The target is the bifunctional protein GlmU from Ahrensiaceae, or possibly one domain of it: MIGAIVLAAGRSTRFGEENKLLAEWGGKPLVRHVVDAALASQLDRVVVVTGHEPELVEAALQEGIATIQNYEFREGMAGSIRAGSYRLQGHMHVMVLLGDMPLVTSQHIDRMIAAFDGERIVAATCDGEIGNPVLFPKTQFAPLKCLDGDRGARSLMSENSTITVEIGQAAARDFDTQDELIAHSTGPNTS

The starting design is a 64-residue minibinder: SRTRELERRMREIVEEAAARGETQRQAVDAVIDFMQEKYRRGEATLRDMDTAPEIARALYGELN

Structure prediction before any mutation:
Amino acid sequence: MIGAIVLAAGRSTRFGEENKLLAEWGGKPLVRHVVDAALASQLDRVVVVTGHEPELVEAALQEGIATIQNYEFREGMAGSIRAGSYRLQGHMHVMVLLGDMPLVTSQHIDRMIAAFDGERIVAATCDGEIGNPVLFPKTQFAPLKCLDGDRGARSLMSENSTITVEIGQAAARDFDTQDELIAHSTGPNTS
Amino acid sequence: SRTRELERRMREIVEEAAARGETQRQAVDAVIDFMQEKYRRGEATLRDMDTAPEIARALYGELN
């Protein structure tokens, strides 16, 4: 069984005063795109981790979706991954998705699931460069919960322990400014 | 100890959820909500948070 943690806790300082995740893109809030893709995929459970403006982010999501707030969201991604894991079952493998990467589709997620062998990390790539999402086998995800914030998810990856799945710009493109959002206003790509 | 008091409260939460006919998932989620509030108030540790879901699942399993 594979669960997803969608990271939606941060605040973009480069997006101005507005919460980037709530900005409209393709007819719905930015965060909604990757969440909808995760819900339409073969993933067995989806948990959204909030932090900054949690009620507003929750209001942007489908009714009934599992959420959890990370009260210490300013201290980095590891705390949000830990919080999301509380709503997953302990035997699950875990895919980590970023809420500000709207080009990730359910087909991309399903290809990563299909490549998964139960033992190795599966990482999405753009032109061969590792990006997001990343699928962790349960044995390699458990160490992330024990780290005190210094080790990112990428420190667990090595060339010999990681399967890659090419998904193009979906793996690399987050929107950091309103200009980037406008430039990519055509909605999610298919692959 | 604090750990024993938190475990007693978790058991009460699980037993009440089961008495209402709630699922294991609902009972575990109620325990997580309780422990997040305790953690936010400084009345529980991060280790208490990390272990609470498994403890709640085990407690629910005892109620056959």

The site combines the target's positively charged Arg45, Arg82 and Arg87 with the packing surfaces of Ile68, Tyr71 and Tyr86, and loops carrying Glu72 and Gln89. The binder meets it with helices 2 and 3. Nothing here is measured: structures and outcomes alike are computed predictions. Each mutant is built on and compared with the template, the best design so far.

## R25E, L46D and D50Y

Binder Arg25 lies against target Arg45, Leu46 touches target Arg82, and Asp50 bonds with target Arg82 and Tyr86. How should this mutant compare with the template?

Binding is likely much impaired, and no reliable pose emerges. Losing Asp50's bonds may contribute, but the three changes cannot be separated.

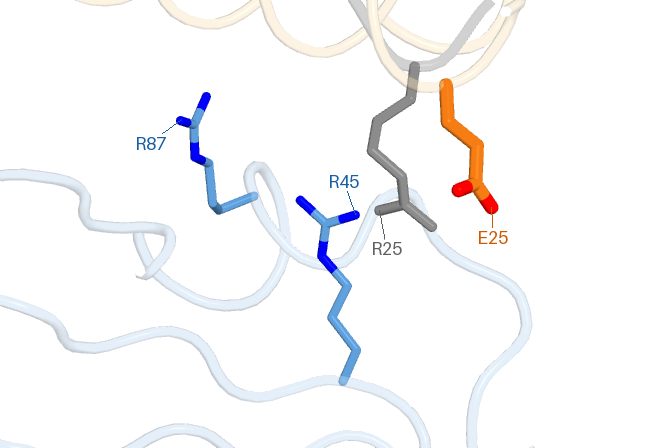
R25E near target Arg45 and Arg87, with the old side chain gray, the new one orange and target residues blue. Only one of the repeated predictions is pictured each time, with dashes for its possible hydrogen bonds; the discussion ignores those that don't recur across predictions.

## R25K, Y39L and M49F

Binder Arg25, Tyr39 and Met49 touch target Arg45, Glu72 and Tyr86, respectively. Is binding preserved, improved or reduced?

Sharply reduced, in the prediction, with no convincing placement. Lysine keeps a positive charge at position 25, while leucine cannot make Tyr39's hydrogen bond, a plausible cost.

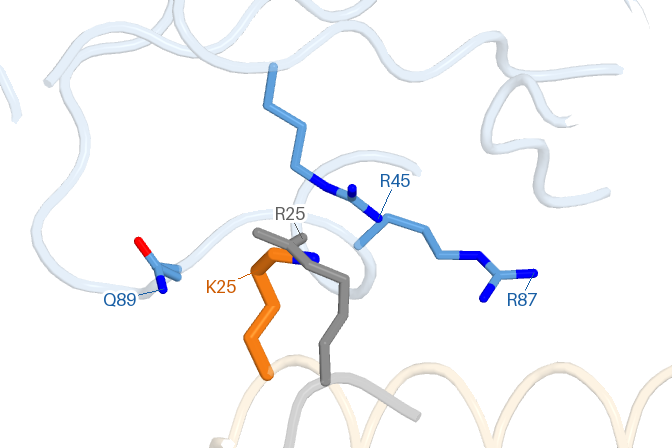
R25K with target Arg45, Arg87 and Gln89.

## R25E and D50F

Binder Arg25 faces a like charge in target Arg45, and Asp50 forms a salt bridge with target Arg82. Is replacing both bad news?

Yes, very bad news for predicted binding. The pose is uncertain even with Leu46 retained, so suspicion falls on the new glutamate, the aromatic ring at 50, or both.

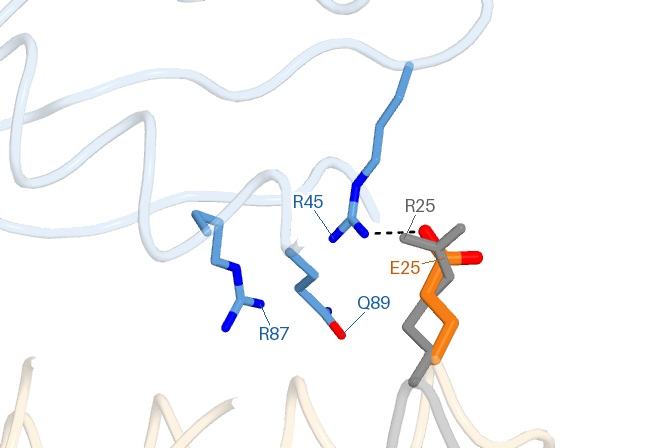
R25E beside target Arg45, Arg87 and Gln89.

## R25Q and R57E

Binder Arg25 on helix 2 presses against target Arg45, while Arg57 on helix 3 only grazes target Gln89. Do these changes disrupt association?

No, modelled association is strongly promoted, and this mutant becomes the template. Gln25 still rests on target Arg45 and adds hydrogen bonds to Gln89 and the Arg87 backbone. Glu57 lies against target Gln89 and hydrogen-bonds to the Gly90 backbone. Elsewhere, binder Asp29 gains a salt bridge to target Arg45, and binder Tyr39 settles against target Tyr71.

Removing positive charge near an arginine-rich surface probably helps, as do the new bonds, though neither change can be credited alone.

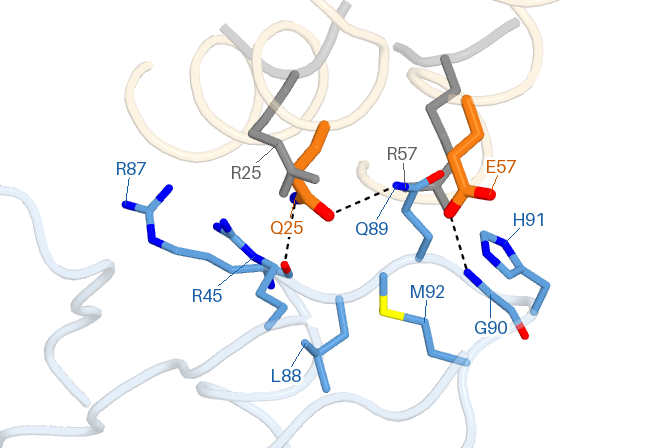
R25Q and R57E among target Arg45, Arg87, Gln89 and Gly90.

## E22L, Q36D and L46K

Binder Glu22 sits in a loop without lasting target contact. Gln36 touches target Ile68 and the Gln69 backbone, and Leu46 leans on target Arg82. What is the expected effect?

Positive, and all three changes join the template. Asp36 packs against and hydrogen-bonds to target Tyr71. Lys46 forms a salt bridge with target Glu72, though it lies near the like-charged Arg82. Leu22 makes no steady contact, so the new polar pairings are the likelier explanation.

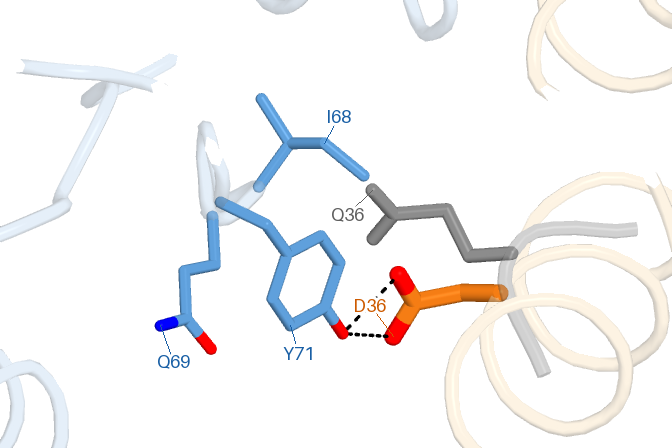
Q36D with target Ile68, Gln69 and Tyr71.

## Q25E and D29G

Binder Gln25 hydrogen-bonds to target Gln89 and the Arg87 backbone, and Asp29 bridges target Arg45 and Arg87. Does binding go down without them?

Yes, predicted binding falls steeply, leaving no dependable pose. Glycine removes the bridging charge and may loosen helix 2, while glutamate lacks glutamine's hydrogen bond donor.

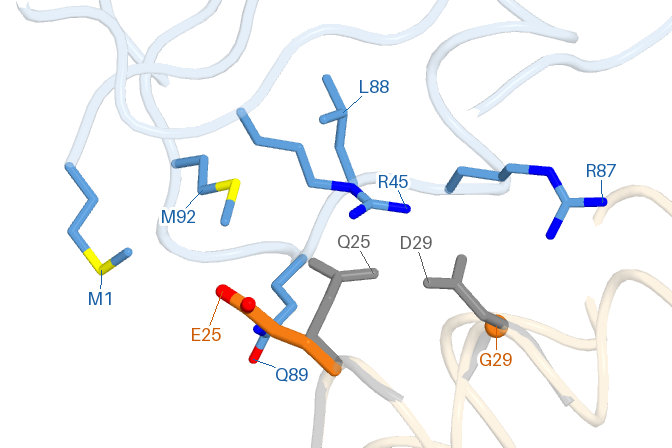
Q25E and D29G laid onto the template's pose, near target Arg45, Arg87 and Gln89.

## V28I, D50E and P53F

These binder positions surround target Tyr86: Val28 brushes it, Asp50 hydrogen-bonds to it, and Pro53 rests against it. What should we expect relative to the template?

Binding is likely far weaker. The binder shifts, putting Glu50 near the like-charged target Glu72 and costing binder Gln25 its packing against Arg45. Ile28 still only skims Tyr86. Phe53 reaches target Ile68, Tyr71 and Tyr86, but the new contacts apparently do not make up for the disturbed arrangement.

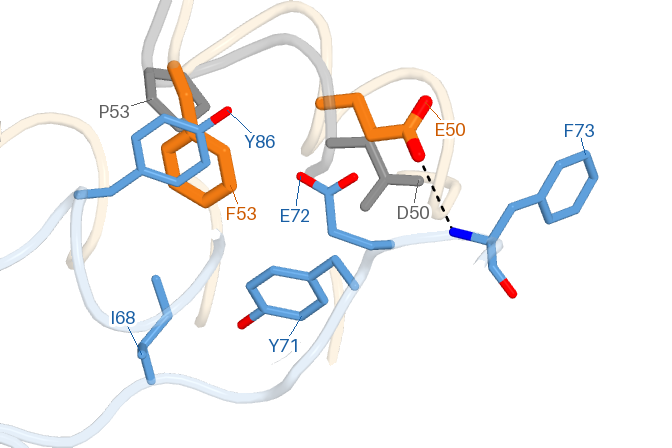
D50E and P53F with target Ile68, Tyr71, Glu72, Phe73 and Tyr86, the old binder laid onto the new pose.

## I32M and Y39F

Binder Ile32 nestles against target Tyr86 and Arg87, while Tyr39 touches target Tyr71 and hydrogen-bonds to Glu72. Does binding hold, improve or decline?

It declines greatly in the prediction, and the binder has no clear placement. Phenylalanine lacks tyrosine's hydroxyl, and methionine is more flexible than isoleucine. Either difference could matter.

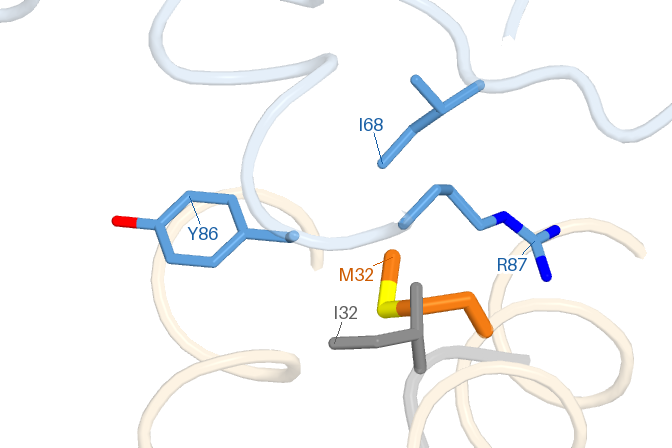
I32M beside target Ile68, Tyr86 and Arg87.

## D33M, R40W and M49H

Binder Asp33 pairs with target Arg87, Arg40 just reaches target Tyr71, and Met49 lies on target Tyr86. Is this trio bad news?

Yes, computed binding is much worse, with no trustworthy pose. A lost salt bridge and a more polar neighbour for Tyr86 are plausible causes, while tryptophan's part is unclear.

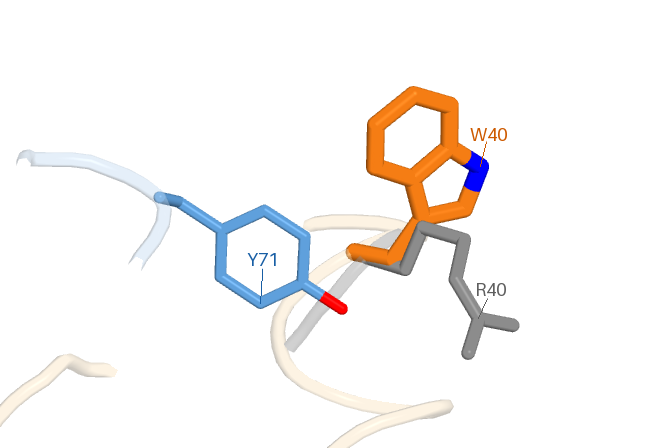
R40W laid onto the template's pose beside target Tyr71.

## D29L and E57Q

Binder Asp29 pairs with target Arg45 and Arg87, and Glu57 meets the target loop at Gln89 and Gly90. Does neutralizing both disrupt association?

Yes, severely, according to the prediction, and the pose is unresolved. Leucine cannot form salt bridges, and the lost negative charge probably matters on this basic surface.

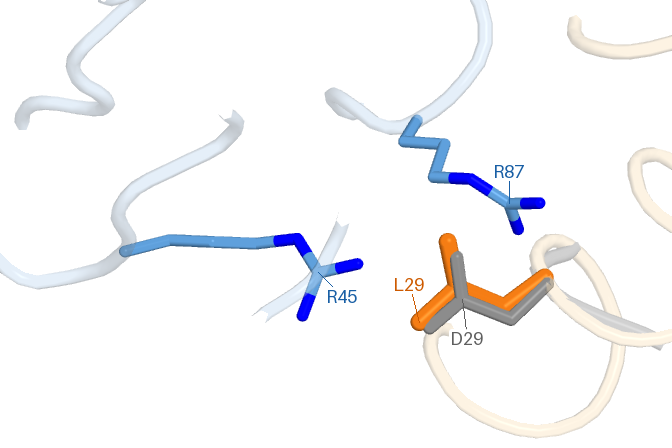
D29L laid onto the template's pose near target Arg45 and Arg87.

## M49I and P53G

Met49 and Pro53, on binder helix 3, both sit against target Tyr86. What is the predicted effect?

Negative. Ile49 keeps contact with the ring, but Gly53 hardly reaches it. Thinner packing around Tyr86 may explain the decline, although isoleucine could share the blame.

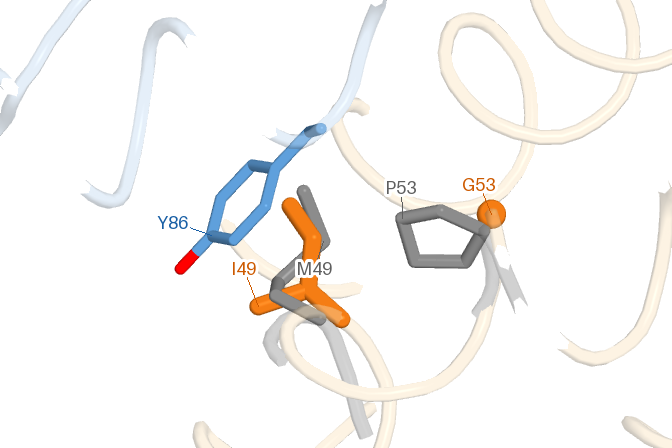
M49I and P53G beside target Tyr86.

## Q25L and R40V

Binder Gln25 both packs and hydrogen-bonds among target Arg45, Arg87 and Gln89, whereas Arg40 only brushes target Tyr71. Does binding drop?

Yes, it is expected to drop a long way, and the pose moves. Leu25 still touches target Arg45 and Gln89, and Val40 meets Tyr71. The glutamine's hydrogen bonds are gone, suggesting that packing alone is not enough there.

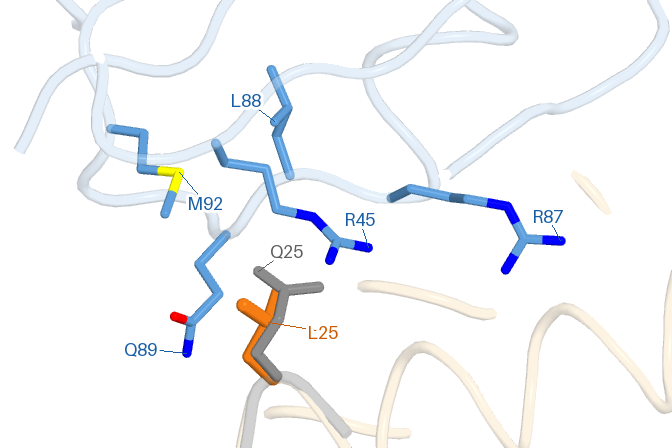
Q25L among target Arg45, Arg87 and Gln89.

## Q25D, D36N and D50E

Binder Gln25, Asp36 and Asp50 hydrogen-bond to target Gln89, Tyr71 and Tyr86, respectively. How should these related side chains fare against the template?

Likely far worse, with no reliable pose to explain why. Each change alters length or charge, so these bonds may need more than just a polar residue.

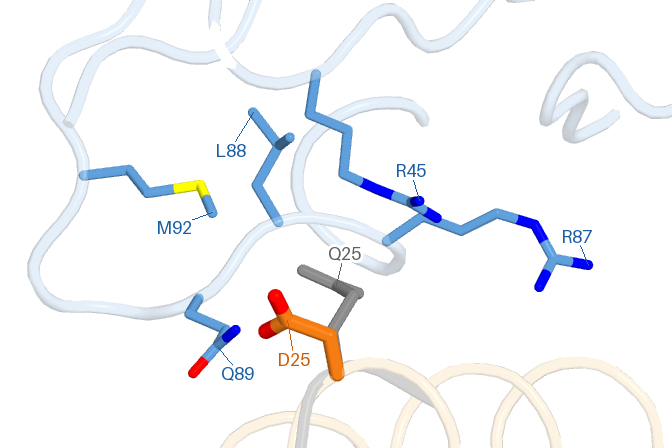
Q25D laid onto the template's pose near target Arg45, Arg87 and Gln89.

## D29V and E57P

Binder Asp29 engages target Arg45 and Arg87, while Glu57 bonds to the target's Gly90 backbone. Is binding preserved, improved or reduced?

Predicted binding is heavily reduced, and no placement is convincing. Both acids are lost, and valine and proline suit helices poorly, so charge and folding could each contribute.

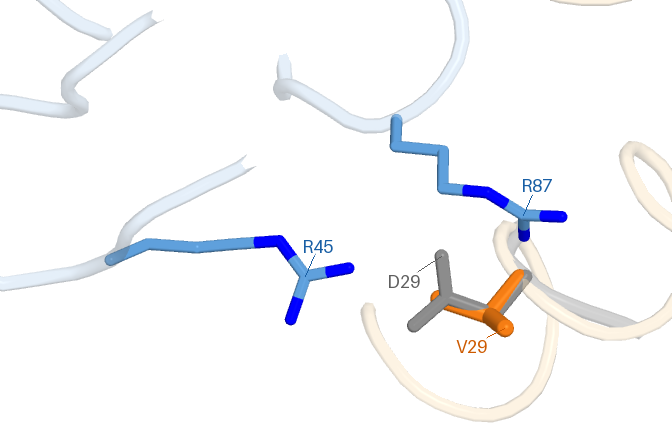
D29V laid onto the template's pose beside target Arg45 and Arg87.

## Q24F, D29E and M49I

Binder Gln24 skims target Gln89, Asp29 links target Arg45 and Arg87, and Met49 touches target Tyr86. Do these changes spell trouble?

Yes, modelled binding is far poorer and the pose uncertain. Glu29 keeps the charge, hinting that length also matters, but the other changes could be responsible.

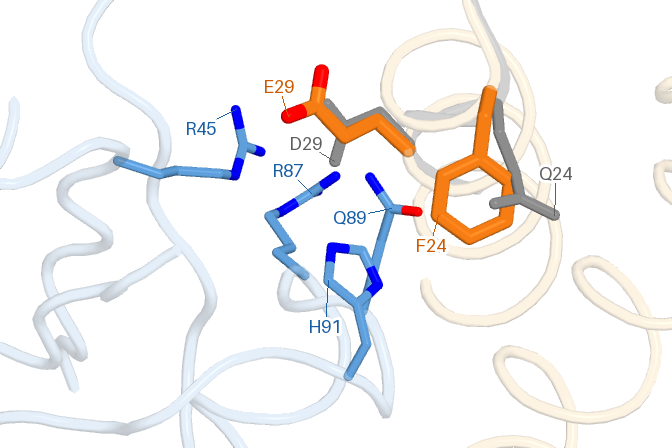
D29E and Q24F laid onto the template's pose near target Arg45, Arg87, Gln89 and His91.

## What the target wants

The best design carries E22L, R25Q, Q36D, L46K and R57E, and is predicted to bind far better than the start, with a confidently modelled interface: SRTRELERRMREIVEEAAARGLTQQQAVDAVIDFMDEKYRRGEATKRDMDTAPEIAEALYGELN

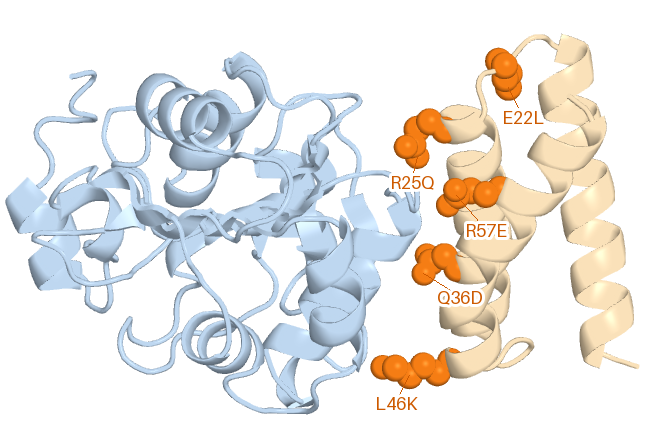
The final complex, with the target pale blue, the binder pale orange and side chains that differ from the start as orange spheres.

The predictions favor a binder that answers target Arg45 and Arg87 with acids, Asp29 and Asp33. Next to them, they favor a neutral hydrogen-bonding Gln25 and an acidic Glu57 at the target's Gln89 loop. Around target Tyr86, the preferred set is nonpolar Ile32, Met49 and Pro53, plus a short hydrogen-bonding Asp50. Binder Asp36, Tyr39 and Lys46 supply polar partners for target Tyr71 and Glu72.

The predictions disfavor mutants that replace Asp29, enlarge Asp50, put a charge or leucine at 25, or swap Pro53 for something tiny or bulky. Because every mutant combines changes, these preferences for individual positions remain inferences.